User: The target is an HTH hxlR-type domain-containing protein from Pseudomonadota: MKWSELSDNWCPVARTLSVLGDRWTLLILRDCLLGLSRFEQFAESSGMTRHILADRLKRLVEAGILVRNPYSEAPKRYDYILTEKGQELAPALMTLRDWGKKHLPVRRASTS

The starting design is a 73-residue minibinder: MSKEEKRARRRRKRTLKKYQKDFKKLLKRYKRRLKKAKKAGDKEEAEELEALLKEMKKQLKIQKALIKDLLED

Modelled complex:
Amino acid sequence: MKWSELSDNWCPVARTLSVLGDRWTLLILRDCLLGLSRFEQFAESSGMTRHILADRLKRLVEAGILVRNPYSEAPKRYDYILTEKGQELAPALMTLRDWGKKHLPVRRASTS
Amino acid sequence: MSKEEKRARRRRKRTLKKYQKDFKKLLKRYKRRLKKAKKAGDKEEAEELEALLKEMKKQLKIQKALIKDLLED
């Protein structure tokens, strides 16, 4: 499993993939840029299972890309907010946005 | 544009406006928390909140641009 050892790869892109290398992680980051900050918001936006979402959010917090901050005690609820480190990924996501807009347009029914 | 496209566009607009509103509320809440931390003399928490608020303000600019593009699609 060569991809399971990405965090020690000689290539910095490969090391980045050890943190960001799945679609769910990138979708969470896009949602953060759109202003989503709560677990329920992420779950509704992407449709990923709550187990996957919890795992990916934990990984993003451990990587210092998000900070988890409580905003309610009964029940305990958290905000997930981009750190400075996480904000540095915004240009990469905007590049992916532009590429997708250009090369992967949404199919449309005939216009009126 | 078709009826279906007009309905989808209106739904997307409402969702994106809700995200902006919710994020602005989050920003205000963190500003209040910073004020409380400074008043209590909690320098470590105040510094953490200042850093977060700085990044959240940068995010507003990115959010506006991203939402504009999504509304045009």

Where does it sit?

Reply: Its two helices cover a target surface that includes Leu34 to Leu36, the strand residues Asn69, Asp79 and Ile81, and the helical residues Glu84, Met94 and Arg97. Every structure and binding outcome here is computed rather than measured.

User: What does the mutant E48H/E55L do?

Reply: Predicted binding is improved, so it becomes the running best. On the binder's second helix, His48 gains a hydrogen bond to target Asn69. Leu55 lies against target Thr83 and Glu84 as Glu55 did, but without the like charge, and adds a backbone hydrogen bond to target Gln87. Either mutation could be responsible.

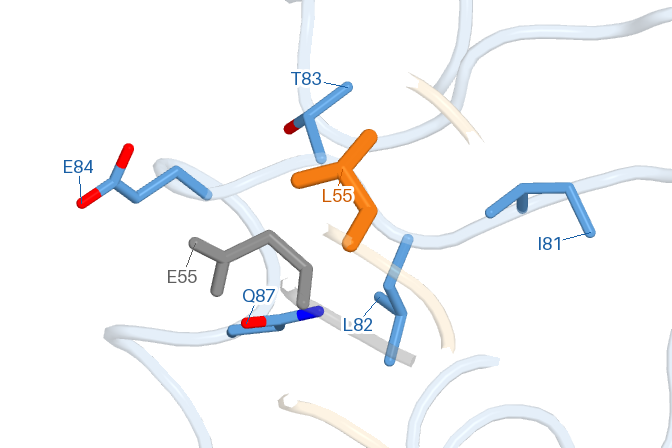
E55L near target Thr83, Glu84 and Gln87, with the old side chain gray, the new one orange and target residues blue. The close-ups each come from a single predicted structure, whose polar contacts are dashed; some don't hold up in repeat predictions, and the text doesn't count them.

User: And H48F/I62H on top of that?

Reply: Predicted binding is greatly reduced, and the mutant cannot be placed reliably. Phenylalanine cannot supply the hydrogen bond from binder His48 to target Asn69, and histidine makes binder position 62, beside target Gln87, more polar. Their effects can't be separated.

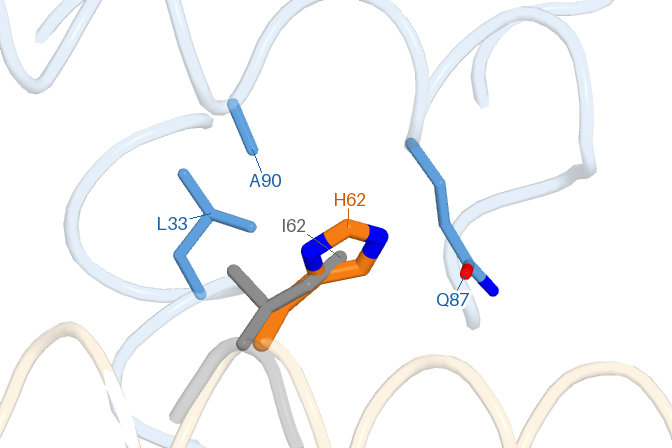
I62H with target Leu33, Gln87 and Ala90.

User: What about L27I/Q59N?

Reply: This pair improves predicted binding and is carried forward. Binder Gln59 hydrogen-bonded to the backbone of target Cys32; the shorter Asn59 bonds instead to target Gln87 and the Leu82 backbone. Binder position 27, in the first helix, has no lasting target contact either way, so Asn59 seems the likelier cause.

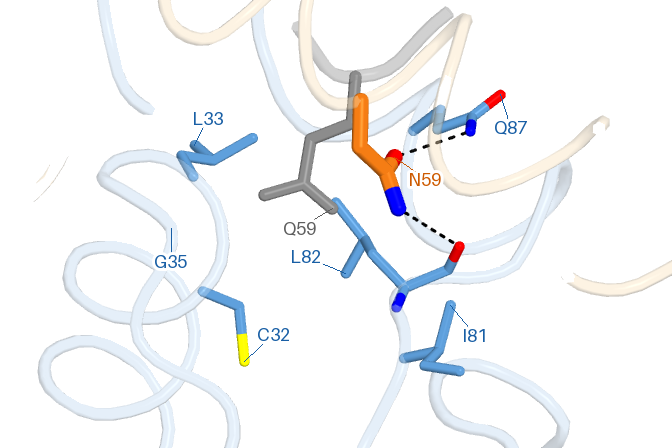
Q59N among target Cys32, Leu82 and Gln87.

User: How does L66D/L70W fare?

Reply: Predicted binding is unchanged, and the running best stays. Late in the second helix, Asp66 gives up leucine's contacts with target Leu33 and Leu34. Trp70 reaches much further than leucine, covering target Arg30, Leu34, Met94 and Arg97. The gain may offset the loss.

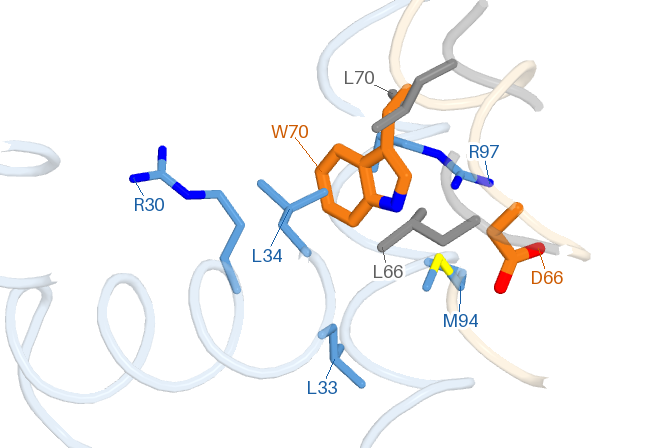
L70W and L66D beside target Arg30, Leu33, Leu34, Met94 and Arg97.

User: What happens with F23R/H48A?

Reply: They reduce predicted binding. In the first helix, Arg23 rests on target Gly35 as phenylalanine did, adding a hydrogen bond to its backbone. Binder Ala48 loses the bond to target Asn69. That loss is a plausible cause, though replacing the aromatic ring may also cost something.

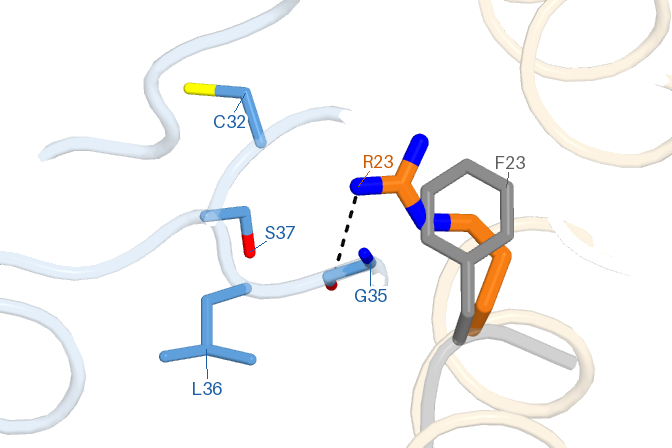
F23R near target Gly35 and Leu36.

User: And Y30F/Q63L?

Reply: Predicted binding is essentially unchanged. Without its hydroxyl, binder Phe30 loses the hydrogen bonds to target Asn69 and Asp79 but lies against both and Ile81. Binder Leu63 still touches target Leu34, without glutamine's bond to its backbone. Nonpolar contact may be compensating.

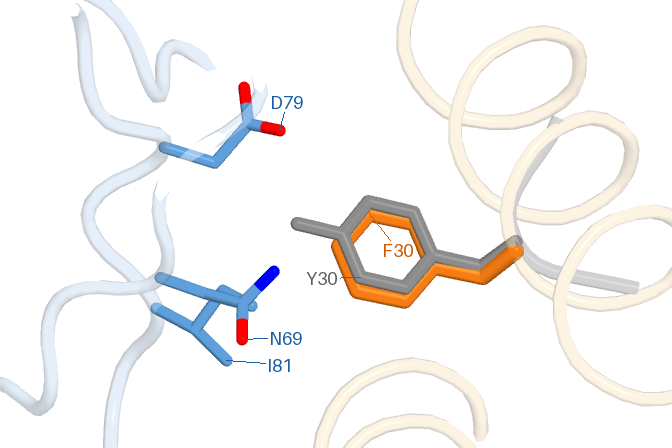
Y30F with target Asn69, Asp79 and Ile81.

User: What does L66I/D69I give?

Reply: Improved predicted binding, and a new running best. Binder Ile66 keeps leucine's contact with target Leu33 and trades Leu34 for Met94. Binder Ile69 also meets Met94, whereas aspartate formed a salt bridge with target Arg97 but sat near the like-charged Asp98. Covering the methionine with hydrophobic side chains plausibly outweighs the lost bridge.

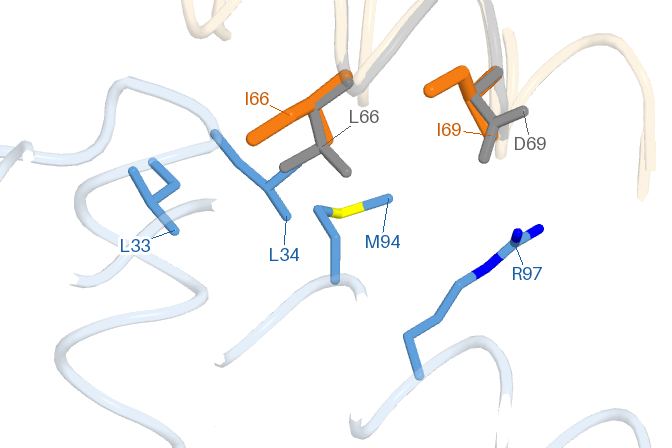
L66I and D69I around target Leu33, Met94 and Arg97.

User: How about H48F/L55Y?

Reply: Predicted binding is sharply reduced, with no dependable placement on the target. Binder position 48 again loses its ability to hydrogen-bond to target Asn69. Tyrosine might also be too bulky where binder Leu55 meets target Thr83 and Glu84, but that is conjecture.

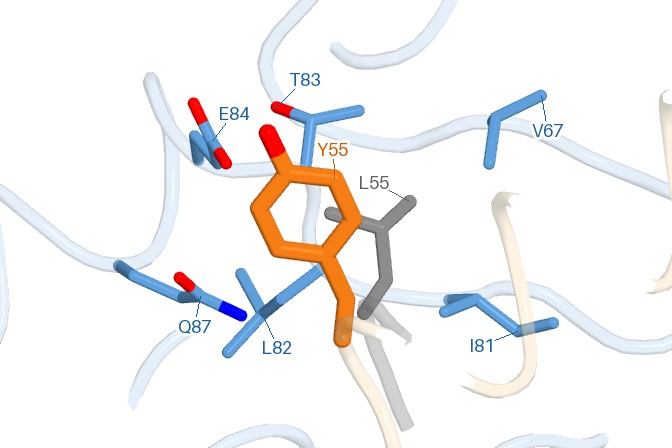
L55Y laid onto the earlier design's pose, near target Thr83, Glu84 and Gln87.

User: What comes of R29E/M56L/N59T?

Reply: Predicted binding is improved, and all three are kept. In the first helix, Glu29 turns a like-charge encounter with target Arg38 into a salt bridge. Binder Leu56 takes over methionine's contact with target Ile81, which binder Tyr30 and Leu52 now join. Binder Thr59 retains the hydrogen bond to target Gln87 but drops the one to Leu82. The charge reversal is an appealing explanation, though it isn't isolated.

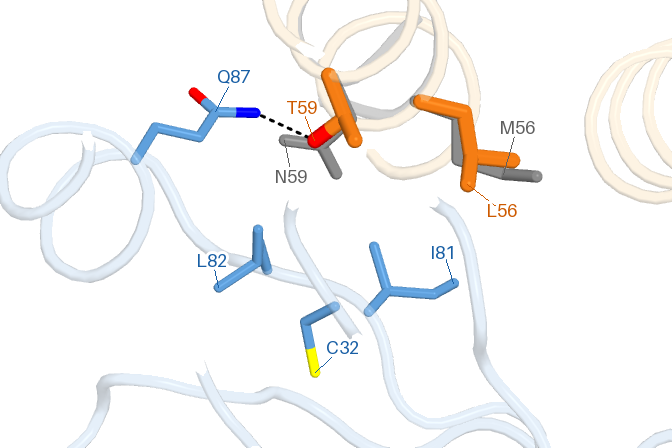
N59T and M56L near target Ile81, Leu82 and Gln87.

User: And L56R/I69E?

Reply: Here predicted binding is reduced, despite new polar contacts. Binder Arg56 stays on target Ile81, adding a hydrogen bond to Ser37 and a salt bridge with Asp79. Binder Glu69 stays on target Met94 and pairs with Arg97, but sits near Asp98. That repulsion, or placing charges against hydrophobic residues, may cost more than the bridges return.

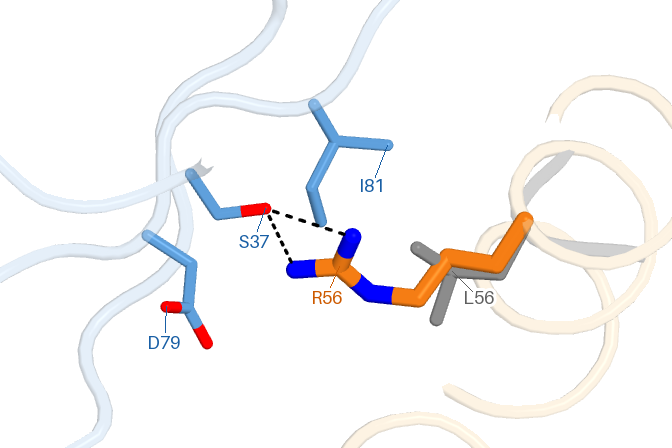
L56R with target Ser37, Asp79 and Ile81.

User: What does Y19D/I67S do?

Reply: It leaves predicted binding reduced. Binder Tyr19, in the first helix, spans target Leu34 and Leu36, while the small, charged aspartate reaches only Leu36. Binder Ser67 loses isoleucine's faint touch on target Leu34. Uncovering that leucine is the likely cost.

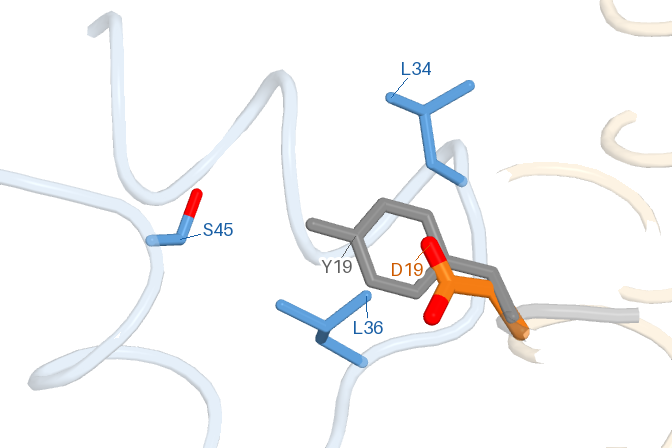
Y19D beside target Leu34 and Leu36.

User: How does F23L/L26D/L70W turn out?

Reply: Predicted binding is greatly reduced. Binder Leu23 only grazes target Gly35, where the ring lay firmly. Binder Asp26, replacing a loosely engaged leucine, bonds to target Arg38 and Tyr71 but approaches the like-charged Asp79, and binder Glu29 loses its bridge to Arg38. Binder Trp70 adds contact with target Arg30, Leu34 and Arg97. It appeared earlier in a neutral pair, so suspicion falls on the first-helix mutations.

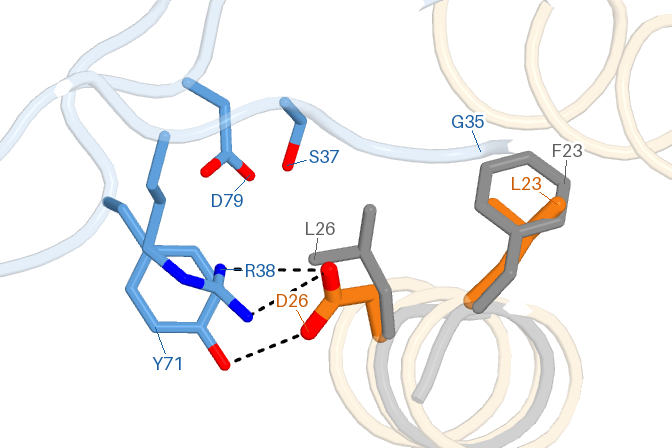
L26D and F23L near target Gly35, Arg38, Tyr71 and Asp79.

User: What about E29Q/K58W?

Reply: Predicted binding stays unchanged. Binder Gln29 replaces the salt bridge to target Arg38 with a hydrogen bond, and binder Trp58 leans on target Gln87 as lysine did. This suggests that a neutral polar partner for Arg38 is enough.

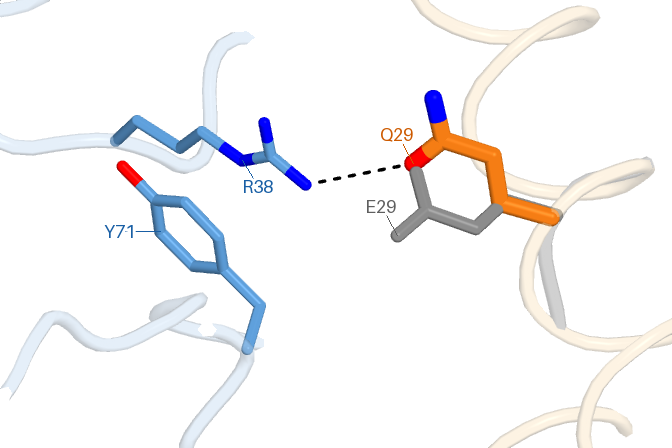
E29Q with target Arg38 and Tyr71.

User: And E5K/R33V?

Reply: These leave predicted binding unchanged. In the first helix, Lys5 loses glutamate's marginal contact with target Arg108, and Val33 loses arginine's hydrogen bond to the backbone of target Pro70. Neither contact appears to carry much weight.

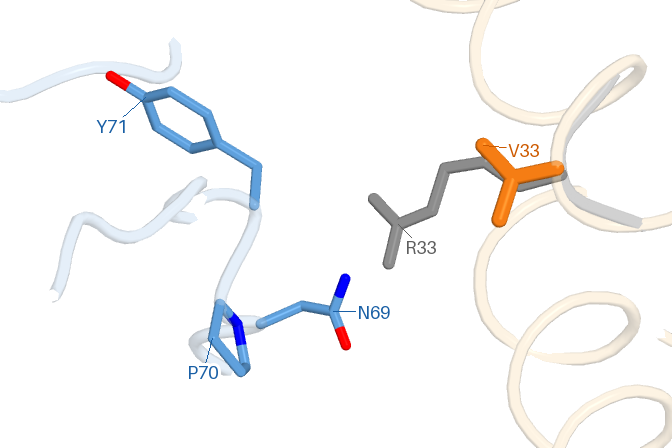
R33V near target Asn69, Pro70 and Tyr71.

User: What is the effect of D22E/I69V?

Reply: There is no appreciable change in predicted binding. The longer binder Glu22 hydrogen-bonds to target Gln41, which aspartate only brushed. Binder Val69 preserves the contact with target Met94, so a smaller branched side chain seems adequate.

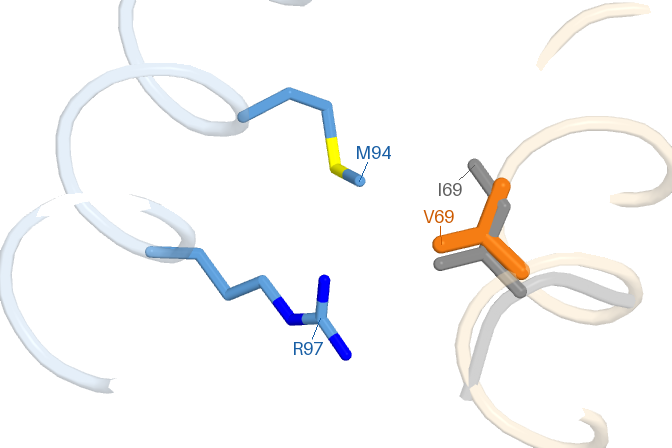
I69V with target Met94 and Arg97.

User: How does L56M/D73W do?

Reply: Predicted binding is reduced. Binder Met56 touches target Ile81 as leucine does. At the binder's C-terminus, Trp73 rests against target Lys101 but forfeits aspartate's salt bridges with Arg97 and Lys101. The missing charge is a likely cause, although undoing the earlier M56L may contribute.

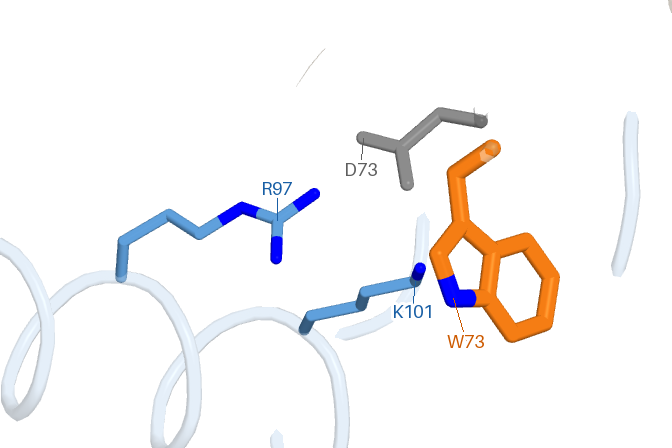
D73W beside target Arg97 and Lys101.

User: And H48F/L56V?

Reply: The result is strongly reduced predicted binding. Binder Phe48 touches target Asn69 without histidine's hydrogen bond, and binder Val56 still meets target Ile81. Every mutant carrying Phe48 fares much worse, which implicates it, although it never appears alone.

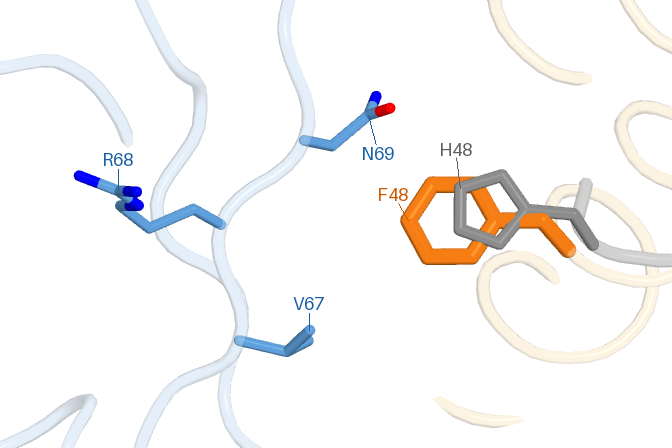
H48F with target Val67, Arg68 and Asn69.

User: What about D22E/R33K?

Reply: Predicted binding is unchanged. Binder Glu22 again bonds to target Gln41. Binder Lys33 loses the bond to the target's Pro70 backbone and merely skims Tyr71. Both positions look tolerant.

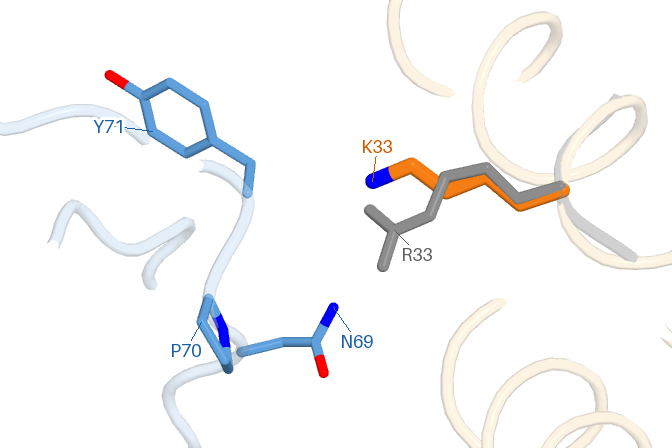
R33K near target Pro70 and Tyr71.

User: Which design is best overall?

Reply: The one reached with R29E/M56L/N59T, whose predicted binding is greatly improved over the start, with a confidently modelled interface. Altogether it carries L27I/R29E/E48H/E55L/M56L/Q59T/L66I/D69I: MSKEEKRARRRRKRTLKKYQKDFKKLIKEYKRRLKKAKKAGDKEEAEHLEALLKLLKKTLKIQKAIIKILLED

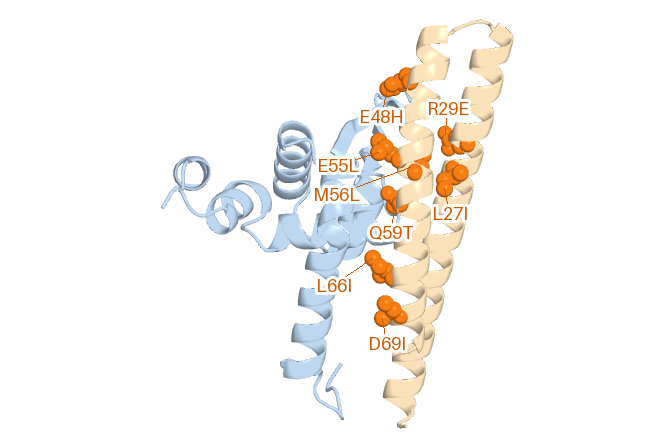
The final complex, with the target pale blue, the binder pale orange and side chains that differ from the start as orange spheres.

User: So what does this target want from a binder?

Reply: The predictions favor hydrophobic cover with a few well-placed polar partners, though mutations came in groups, so individual roles are inferred. On the binder's second helix, they favor leucines at 52, 55 and 56 around target Ile81, and branched nonpolar residues at 66 and 69 against target Met94. Binder His48 suits target Asn69, a short polar residue at 59 suits target Gln87, and binder Asp73 complements target Arg97 and Lys101.

On the first helix, they favor aromatic rings at 19, 23 and 30, over target Leu34 and Leu36, Gly35, and Asp79 and Ile81, respectively. Glutamate or glutamine at binder position 29 suits target Arg38.

The predictions argue against phenylalanine at binder position 48, charges on the hydrophobic contacts at 19, 56 and 69, and acidic side chains near target Asp79, Glu84 or Asp98, even where a new salt bridge comes with them.